Interviewer: A tryptophan sits on a helix in this site, with alanines, a leucine and acidic residues nearby. It belongs to the target, an AMP-binding enzyme C-terminal domain-containing protein from Actinomycetota.

The target sequence is: MVEQLGEVIESLAVAKVIESDSKVILFVVLKSGFLLTDELKQQIMGDLRTQASPRHVPDLIIQAPELPKTKSNKLVELAVSDLINGRSVRNSDGLLNPAALDWFAALDLDSLI

The starting design, a 77-residue minibinder, is: SYSKEKLREIAEELAEELIRKAREEAKRLGKNSVPLVVEVKGLEVYVIYSKKKGLLYIYIKDPDGNYARFKIKLPDQ

This is the structural model for those sequences.
């Protein structure tokens, strides 16, 4: 859905659990030469609001250098979810690019939300 | 087209500029940590700044997908 934008190669939405709340973070990988400007963030938010549902609008959009890749989309989401929520990464053996997780591990999401 | 060592050298040359940009972005947003992306010399530089940790995490990659990653200690730490 967001990937219909010409600037976006791929995206992943993951929930970050904070105490009794959760925030939705949308990670986007953009085509070379594009930056996630405030304008592009607003365009993505507007598209999600109109094409999906206001409920699907993320709390935060972050440009990532790459997303973990596997033969299963479920493992990609779970690996990132485990990592950003402080859990041990499940099935990391199934990742083609496990080094991609290092960038996600370096994020300080508690400070960003 | 760049080696990991060359990418690291380029990022280290850019360190002062990257720290300045990251601090400005954090100030602009009123946050103690920010992710930031800049393009310099045809390279994409992904930065995670953390005032609390006193660190700048750098992921630098070229157009061919070669990359290097490392941390820089912020000044006065």

How do they meet?

Designer: The binder lays a sheet across the target's Trp103 helix and the stretch from Ile62 to Glu66, with charge pairs to the target's Asp102 and Asp108. All structures and outcomes here are computed, and none is measured.

Interviewer: The first candidate changes Ser33 to Ala, on the binder's first strand. What happens?

Designer: The mutation is predicted to be neutral. Serine rests against the target's Asp108, and alanine also reaches Leu112, while binder Ser50 gains a hydrogen bond to Asp108. The hydroxyl seems dispensable, and the starting design stays.

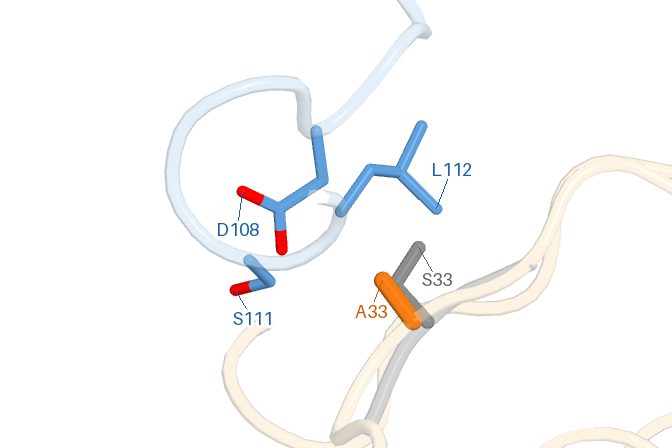
Ser33 to Ala beside target Asp108, Ser111 and Leu112, with the old side chain gray, the new one orange and target residues blue. Only one of the repeated predictions is pictured each time, with dashes for its possible hydrogen bonds; the description keeps to bonds found in a majority of the models.

Interviewer: And Glu39 to Thr, further along that strand?

Designer: It ranks about the same and is not kept. Glutamate only grazes the target's Gly33, and threonine only grazes its Leu35, so there is probably little to lose or gain.

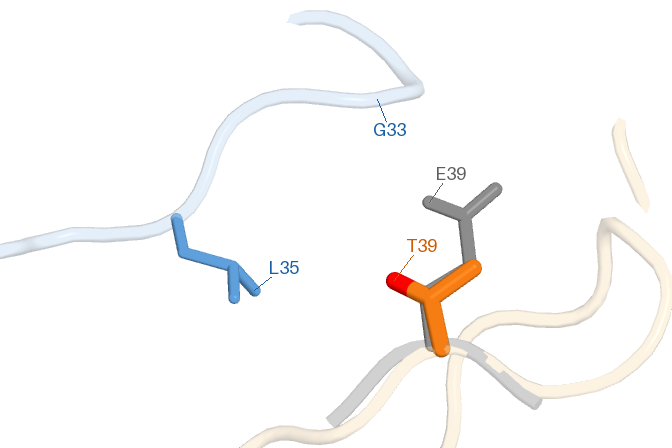
Glu39 to Thr near target Gly33 and Leu35.

Interviewer: What about Pro35 to Ile on the first strand, with Tyr57 to Ser on the third?

Designer: The pair performs on a par with the start in silico and is set aside. Isoleucine keeps proline's contacts with the target's Ile62 and Leu112 and adds Leu107. Serine gives up tyrosine's hold on target Asp102 and Trp103 and merely brushes Ala106. A gain may offset a loss, or neither may matter much.

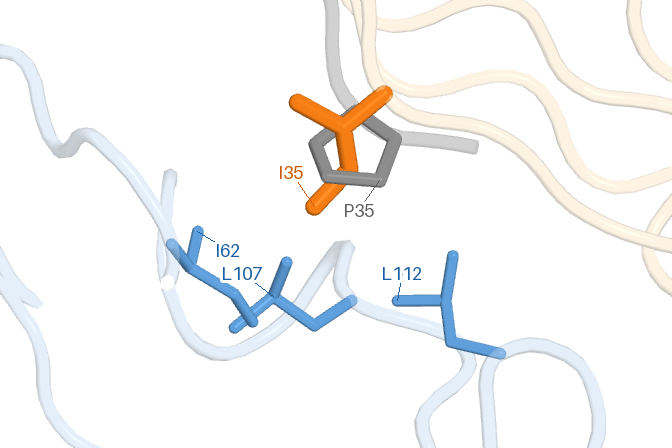
Pro35 to Ile among target Ile62, Leu107 and Leu112.

Interviewer: Next come Arg28 to Asn, in the binder's first helix, and Tyr46 to Leu, on its second strand.

Designer: That candidate underperforms the start in silico. Position 28 has no lasting target contact either way. Leucine covers the target's Gln63, Ala64 and Pro65 as tyrosine does, and adds Trp103, but binder Tyr59 and Lys61 lose their hydrogen bonds to Glu66 and the Pro65 backbone. Tyrosine may help position those neighbours, though neither mutation is isolated.

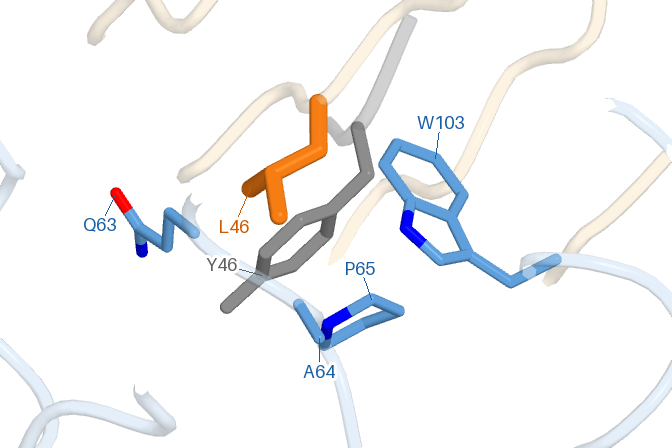
Tyr46 to Leu against target Gln63, Ala64, Pro65 and Trp103.

Interviewer: How does Ile48 to Leu, on the second strand, fare with Tyr57 to Val?

Designer: Together they are predicted to impair binding. Leucine meets the same target residues as isoleucine: Trp103, Ala106 and Leu107. Valine keeps only Ala106, losing Asp102 and Trp103. Serine at 57 loses those too without a net penalty, so the missing ring is an incomplete explanation.

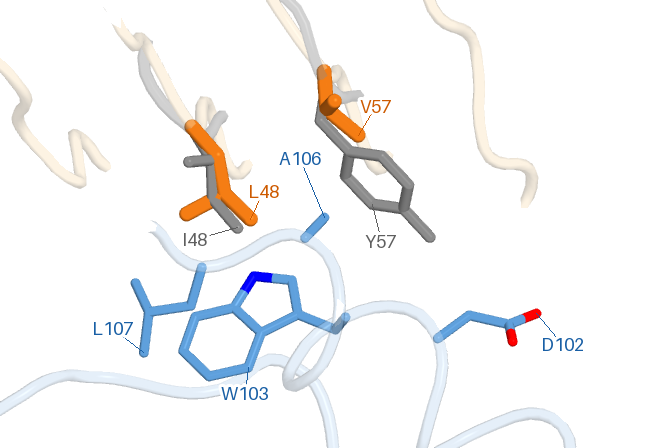
Ile48 to Leu and Tyr57 to Val facing target Asp102, Trp103, Ala106 and Leu107.

Interviewer: Arg69 to Asp reverses a charge on the fourth strand. What follows?

Designer: The ranking hardly moves, and the start remains the best design so far. Arginine leans on the target's Ala99 and forms a salt bridge with Asp102, whereas aspartate puts like charges together. Since even that is tolerated, the bridge probably contributes little.

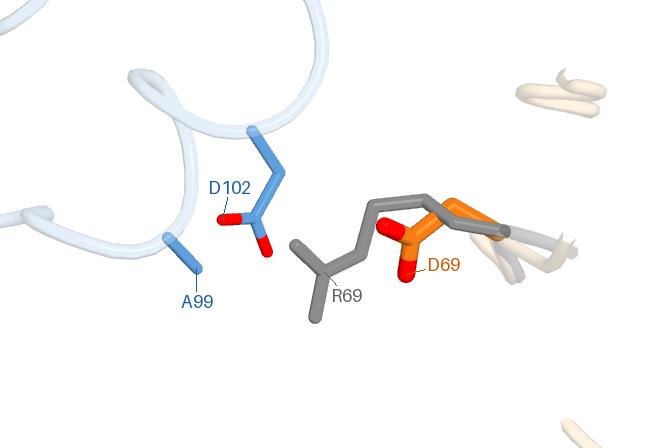
Arg69 to Asp near target Ala99 and Asp102.

Interviewer: And Glu44 to Thr, on the second strand, with Arg69 to Thr?

Designer: The combination is predicted to be neutral and is not adopted. Glutamate's hydrogen bonds to the target's Ser32 and Gly33 backbone disappear, as do arginine's contacts, and neither threonine holds the target steadily. Binder Tyr67 picks up Ala99. These polar contacts look expendable.

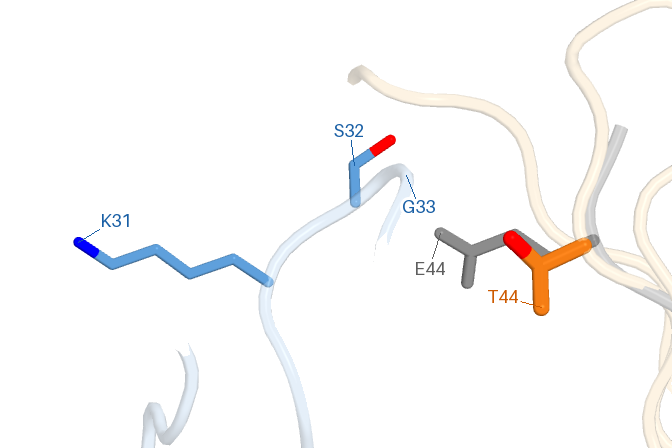
Glu44 to Thr beside target Lys31, Ser32 and Gly33.

Interviewer: What does Ile48 to Asn do?

Designer: It is predicted to improve binding and becomes the best design so far. Asparagine keeps isoleucine's contacts with the target's Trp103, Ala106 and Leu107 and adds a hydrogen bond to the Trp103 backbone. Binder Ser33 now bonds to the backbone of Asp108 and Leu112, and Pro35 reaches Leu107. A short amide apparently fits this space while satisfying a backbone group that a hydrocarbon cannot.

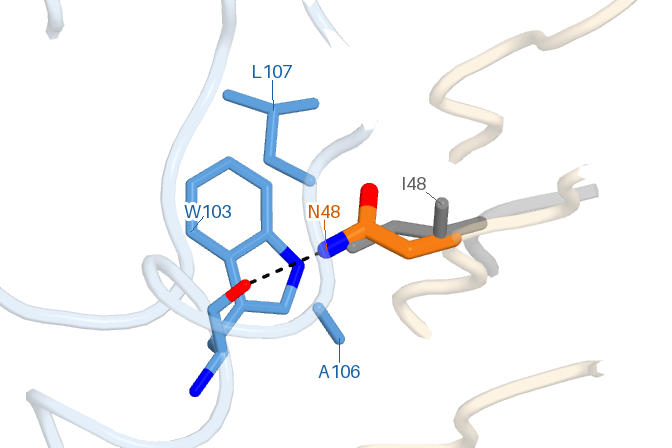
Ile48 to Asn against target Trp103, Ala106 and Leu107.

Interviewer: From there, what about Asn48 to Gln with Arg69 to Tyr?

Designer: This ranks lower than the Asn48 design. Glutamine keeps asparagine's contacts and also bonds to the target's Leu107 backbone, but binder Pro35 loses Leu107. Tyrosine trades the salt bridge for a bond to the target's Asp102 backbone and contact with Asp102 and Trp103. Either larger shape might disturb the fit, and extra hydrogen bonds evidently guarantee nothing.

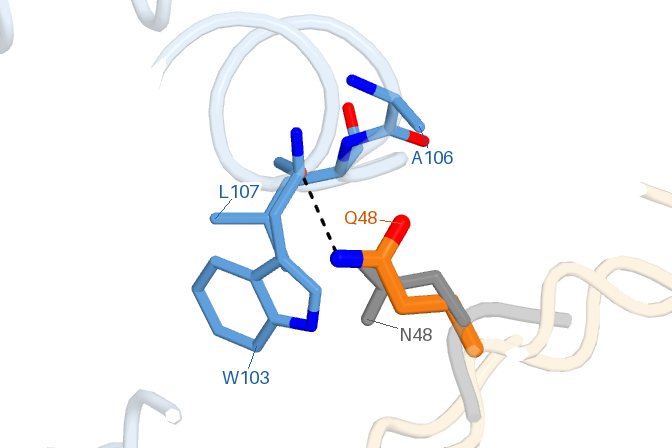
Asn48 to Gln beside target Trp103, Ala106 and Leu107.

Interviewer: Then Lys61 to Ile on the third strand, with Tyr67 to Lys on the fourth?

Designer: The two are predicted to destabilize the complex. Isoleucine touches the target's Pro65 but cannot make lysine's hydrogen bond to its backbone. Position 67 leaves target Ala99 for a salt bridge with Glu66, which may be too little compensation.

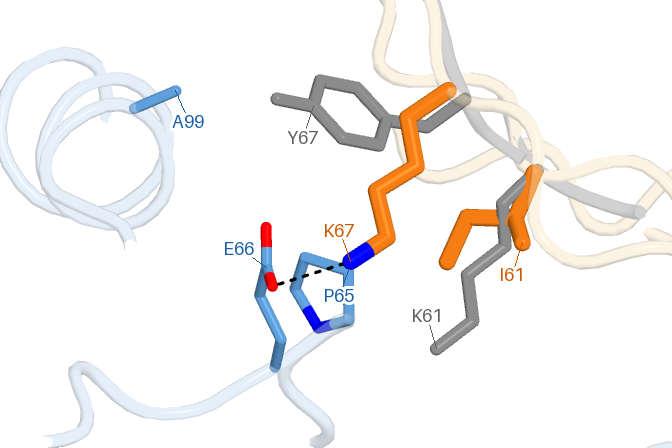
Tyr67 to Lys and Lys61 to Ile near target Pro65, Glu66 and Ala99.

Interviewer: How about Lys53 to Glu, in the loop after the second strand, with Tyr57 to Phe?

Designer: They rank level with the best design so far, which stays. Lysine only skims the target from Ala105 to Asp108, and glutamate makes no stable contact. Phenylalanine preserves tyrosine's contacts with Asp102, Trp103 and Ala106, suggesting that the hydroxyl is unnecessary.

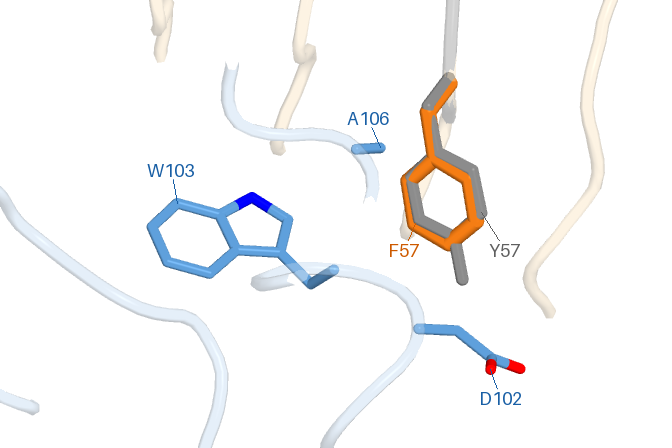
Tyr57 to Phe over target Asp102, Trp103 and Ala106.

Interviewer: And Ser50 to His on the second strand, with Tyr59 to Asn on the third?

Designer: That pair is predicted to be strongly deleterious. Histidine swaps serine's hydrogen bond to the target's Asp108 for one to the Ala106 backbone. Asparagine touches Trp103 but abandons tyrosine's contact with Pro65 and its bond to Glu66. Binder Ser33 and Glu44 also lose their bonds to the target backbone. The disruption looks widespread, and either mutation could drive it.

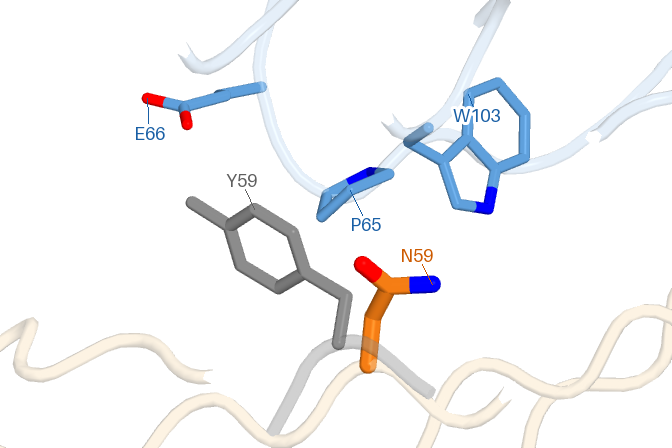
Tyr59 to Asn near target Pro65, Glu66 and Trp103.

Interviewer: What of Lys61 to Arg alone?

Designer: It underperforms in silico. Arginine keeps the charge and the hydrogen bond to the target's Pro65 backbone, and binder Glu44 even regains its bond to Ser32. The contacts do not explain the drop.

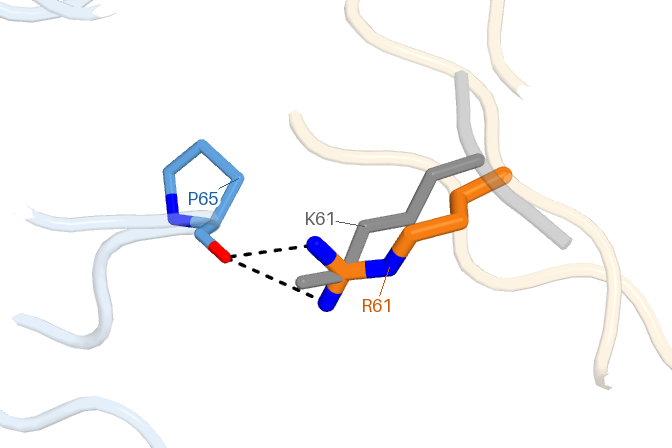
Lys61 to Arg beside target Pro65.

Interviewer: Now the binder's Lys31 to Glu, in the loop before the first strand, with Lys61 to Tyr?

Designer: This candidate ranks far lower. Position 31 touches the target's Leu112 either way. Tyrosine lies against Pro65 and bonds to Glu66 in place of the Pro65 backbone. Binder Tyr57 loses Asp102 and Trp103, and Ser33 loses its bond to Leu112. Removing both positive charges may also suit this acidic site poorly.

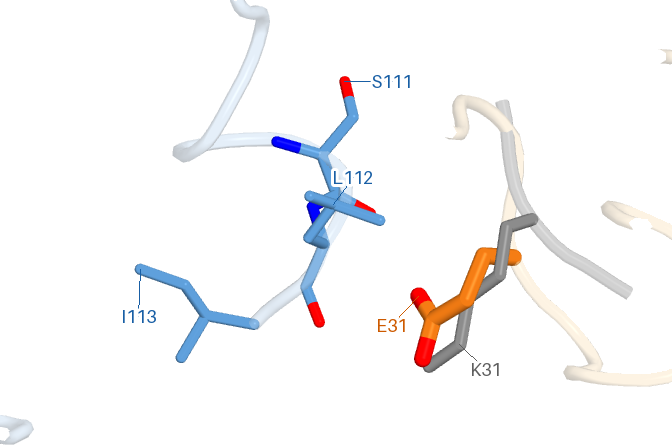
Binder Lys31 to Glu near target Ser111, Leu112 and Ile113.

Interviewer: And Lys61 to Leu by itself?

Designer: Binding is predicted to be impaired. Leucine loses the backbone hydrogen bond and scarcely reaches the target's Pro65. Because arginine keeps that bond and also falls short, the preference may involve lysine's slim, flexible shape as well as its amine.

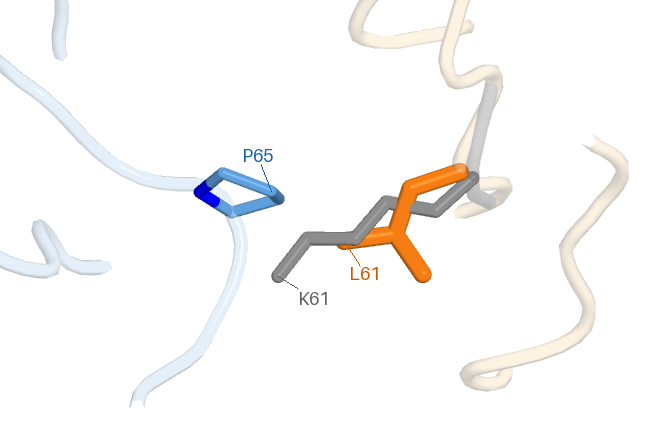
Lys61 to Leu beside target Pro65.

Interviewer: What happens with Tyr46 to Trp and Lys53 to Tyr?

Designer: The predicted complex is greatly destabilized. Tryptophan still covers the target's Gln63, Ala64 and Pro65, but lacks the hydrogen bond to Gln63 that Tyr46 makes in the best design so far. Tyr53 settles against Asp108, which lysine only skims. Binder Pro35 loses Ile62 and Val37 loses Gln63, so the added bulk may push the first strand away.

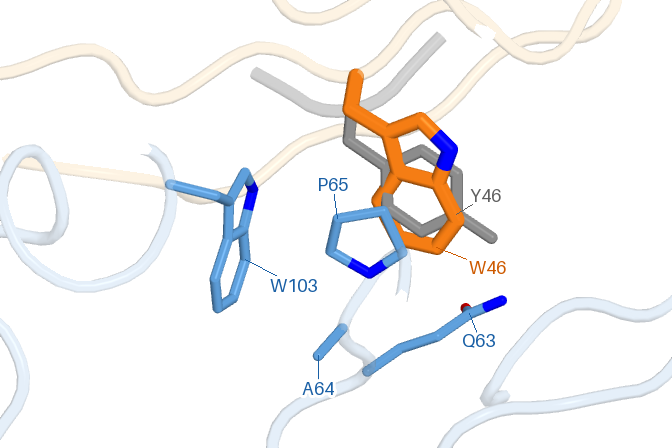
Tyr46 to Trp against target Gln63, Ala64, Pro65 and Trp103.

Interviewer: How does Ser33 to Ala do alongside Lys53 to Arg?

Designer: It outperforms the Asn48 design in silico, and both mutations are carried forward. Arginine turns lysine's glancing contact into a hydrogen bond to the target's Ala105 backbone and lies against Asp108, where positive charge should be welcome. Alanine gives up serine's backbone bonds but touches Asp108 and Ser111. Its earlier neutrality points toward arginine, but that comparison lacks Asn48, so the credit stays uncertain.

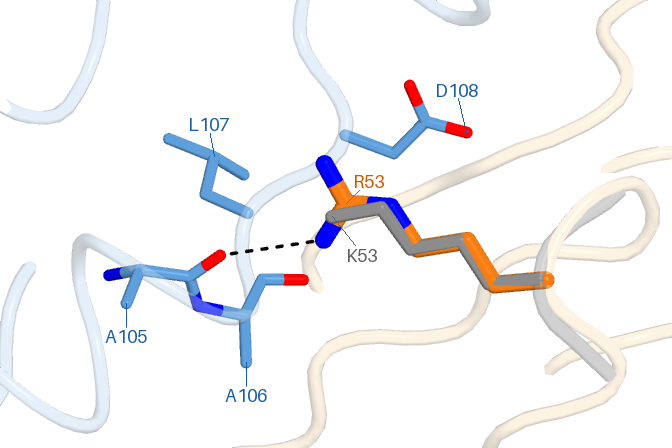
Lys53 to Arg beside target Ala105, Ala106, Leu107 and Asp108.

Interviewer: And Ala33 to Asn with Pro35 to Leu?

Designer: They rank far below the best design so far. Asparagine adds hydrogen bonds to the target's Asp108 and Ser111, and leucine keeps proline's contacts with Ile62, Leu107 and Leu112. However, binder Asn48 loses Trp103 and Leu107, and its backbone bond shifts to Ala106. The larger pair plausibly dislodges it.

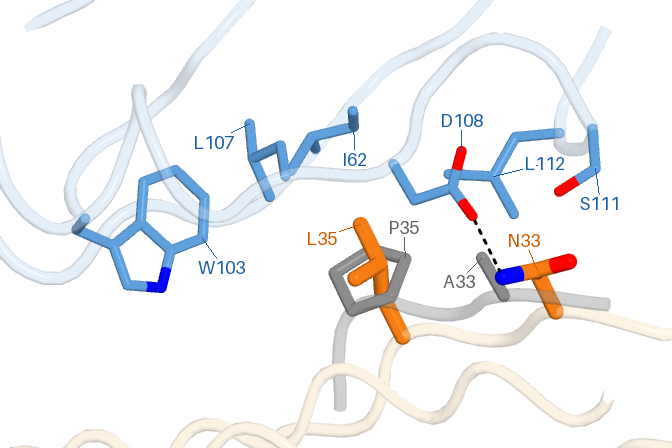
Binder Pro35 to Leu and Ala33 to Asn near target Ile62, Trp103, Leu107, Asp108, Ser111 and Leu112.

Interviewer: Which design comes out best overall?

Designer: The one carrying Ser33 to Ala, Ile48 to Asn and Lys53 to Arg. It ranks far higher than the start, and its interface is predicted with confidence.

Its sequence is: SYSKEKLREIAEELAEELIRKAREEAKRLGKNAVPLVVEVKGLEVYVNYSKKRGLLYIYIKDPDGNYARFKIKLPDQ

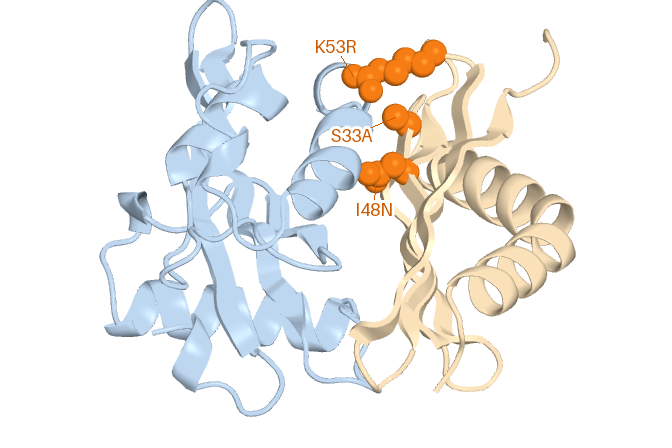
The final complex, with the target pale blue, the binder pale orange and side chains that differ from the start as orange spheres.

Interviewer: So what does this target want from a binder?

Designer: Most clearly, the predictions favor a short amide at binder position 48, nestled against the target's Trp103, Ala106 and Leu107 and bonded to the backbone. They also favor lysine at 61, reaching the target's Pro65 backbone, where even arginine is a poorer match.

From paired mutations, and so less firmly, they favor tyrosines at 46 and 59 along the target's Gln63 to Glu66 stretch, and Ala33, Ser50 and Arg53 around its Asp108. Binder Pro35 covers the hydrophobic patch of Ile62, Leu107 and Leu112, and either tyrosine or phenylalanine serves at 57. Positions 39, 44 and 69 look more forgiving.

The predictions argue against replacing Lys61, enlarging 33 and 35 together, and adding bulk at 46 and 53 together. New hydrogen bonds appear to be a poor trade when the binder's existing contacts shift to make room for them.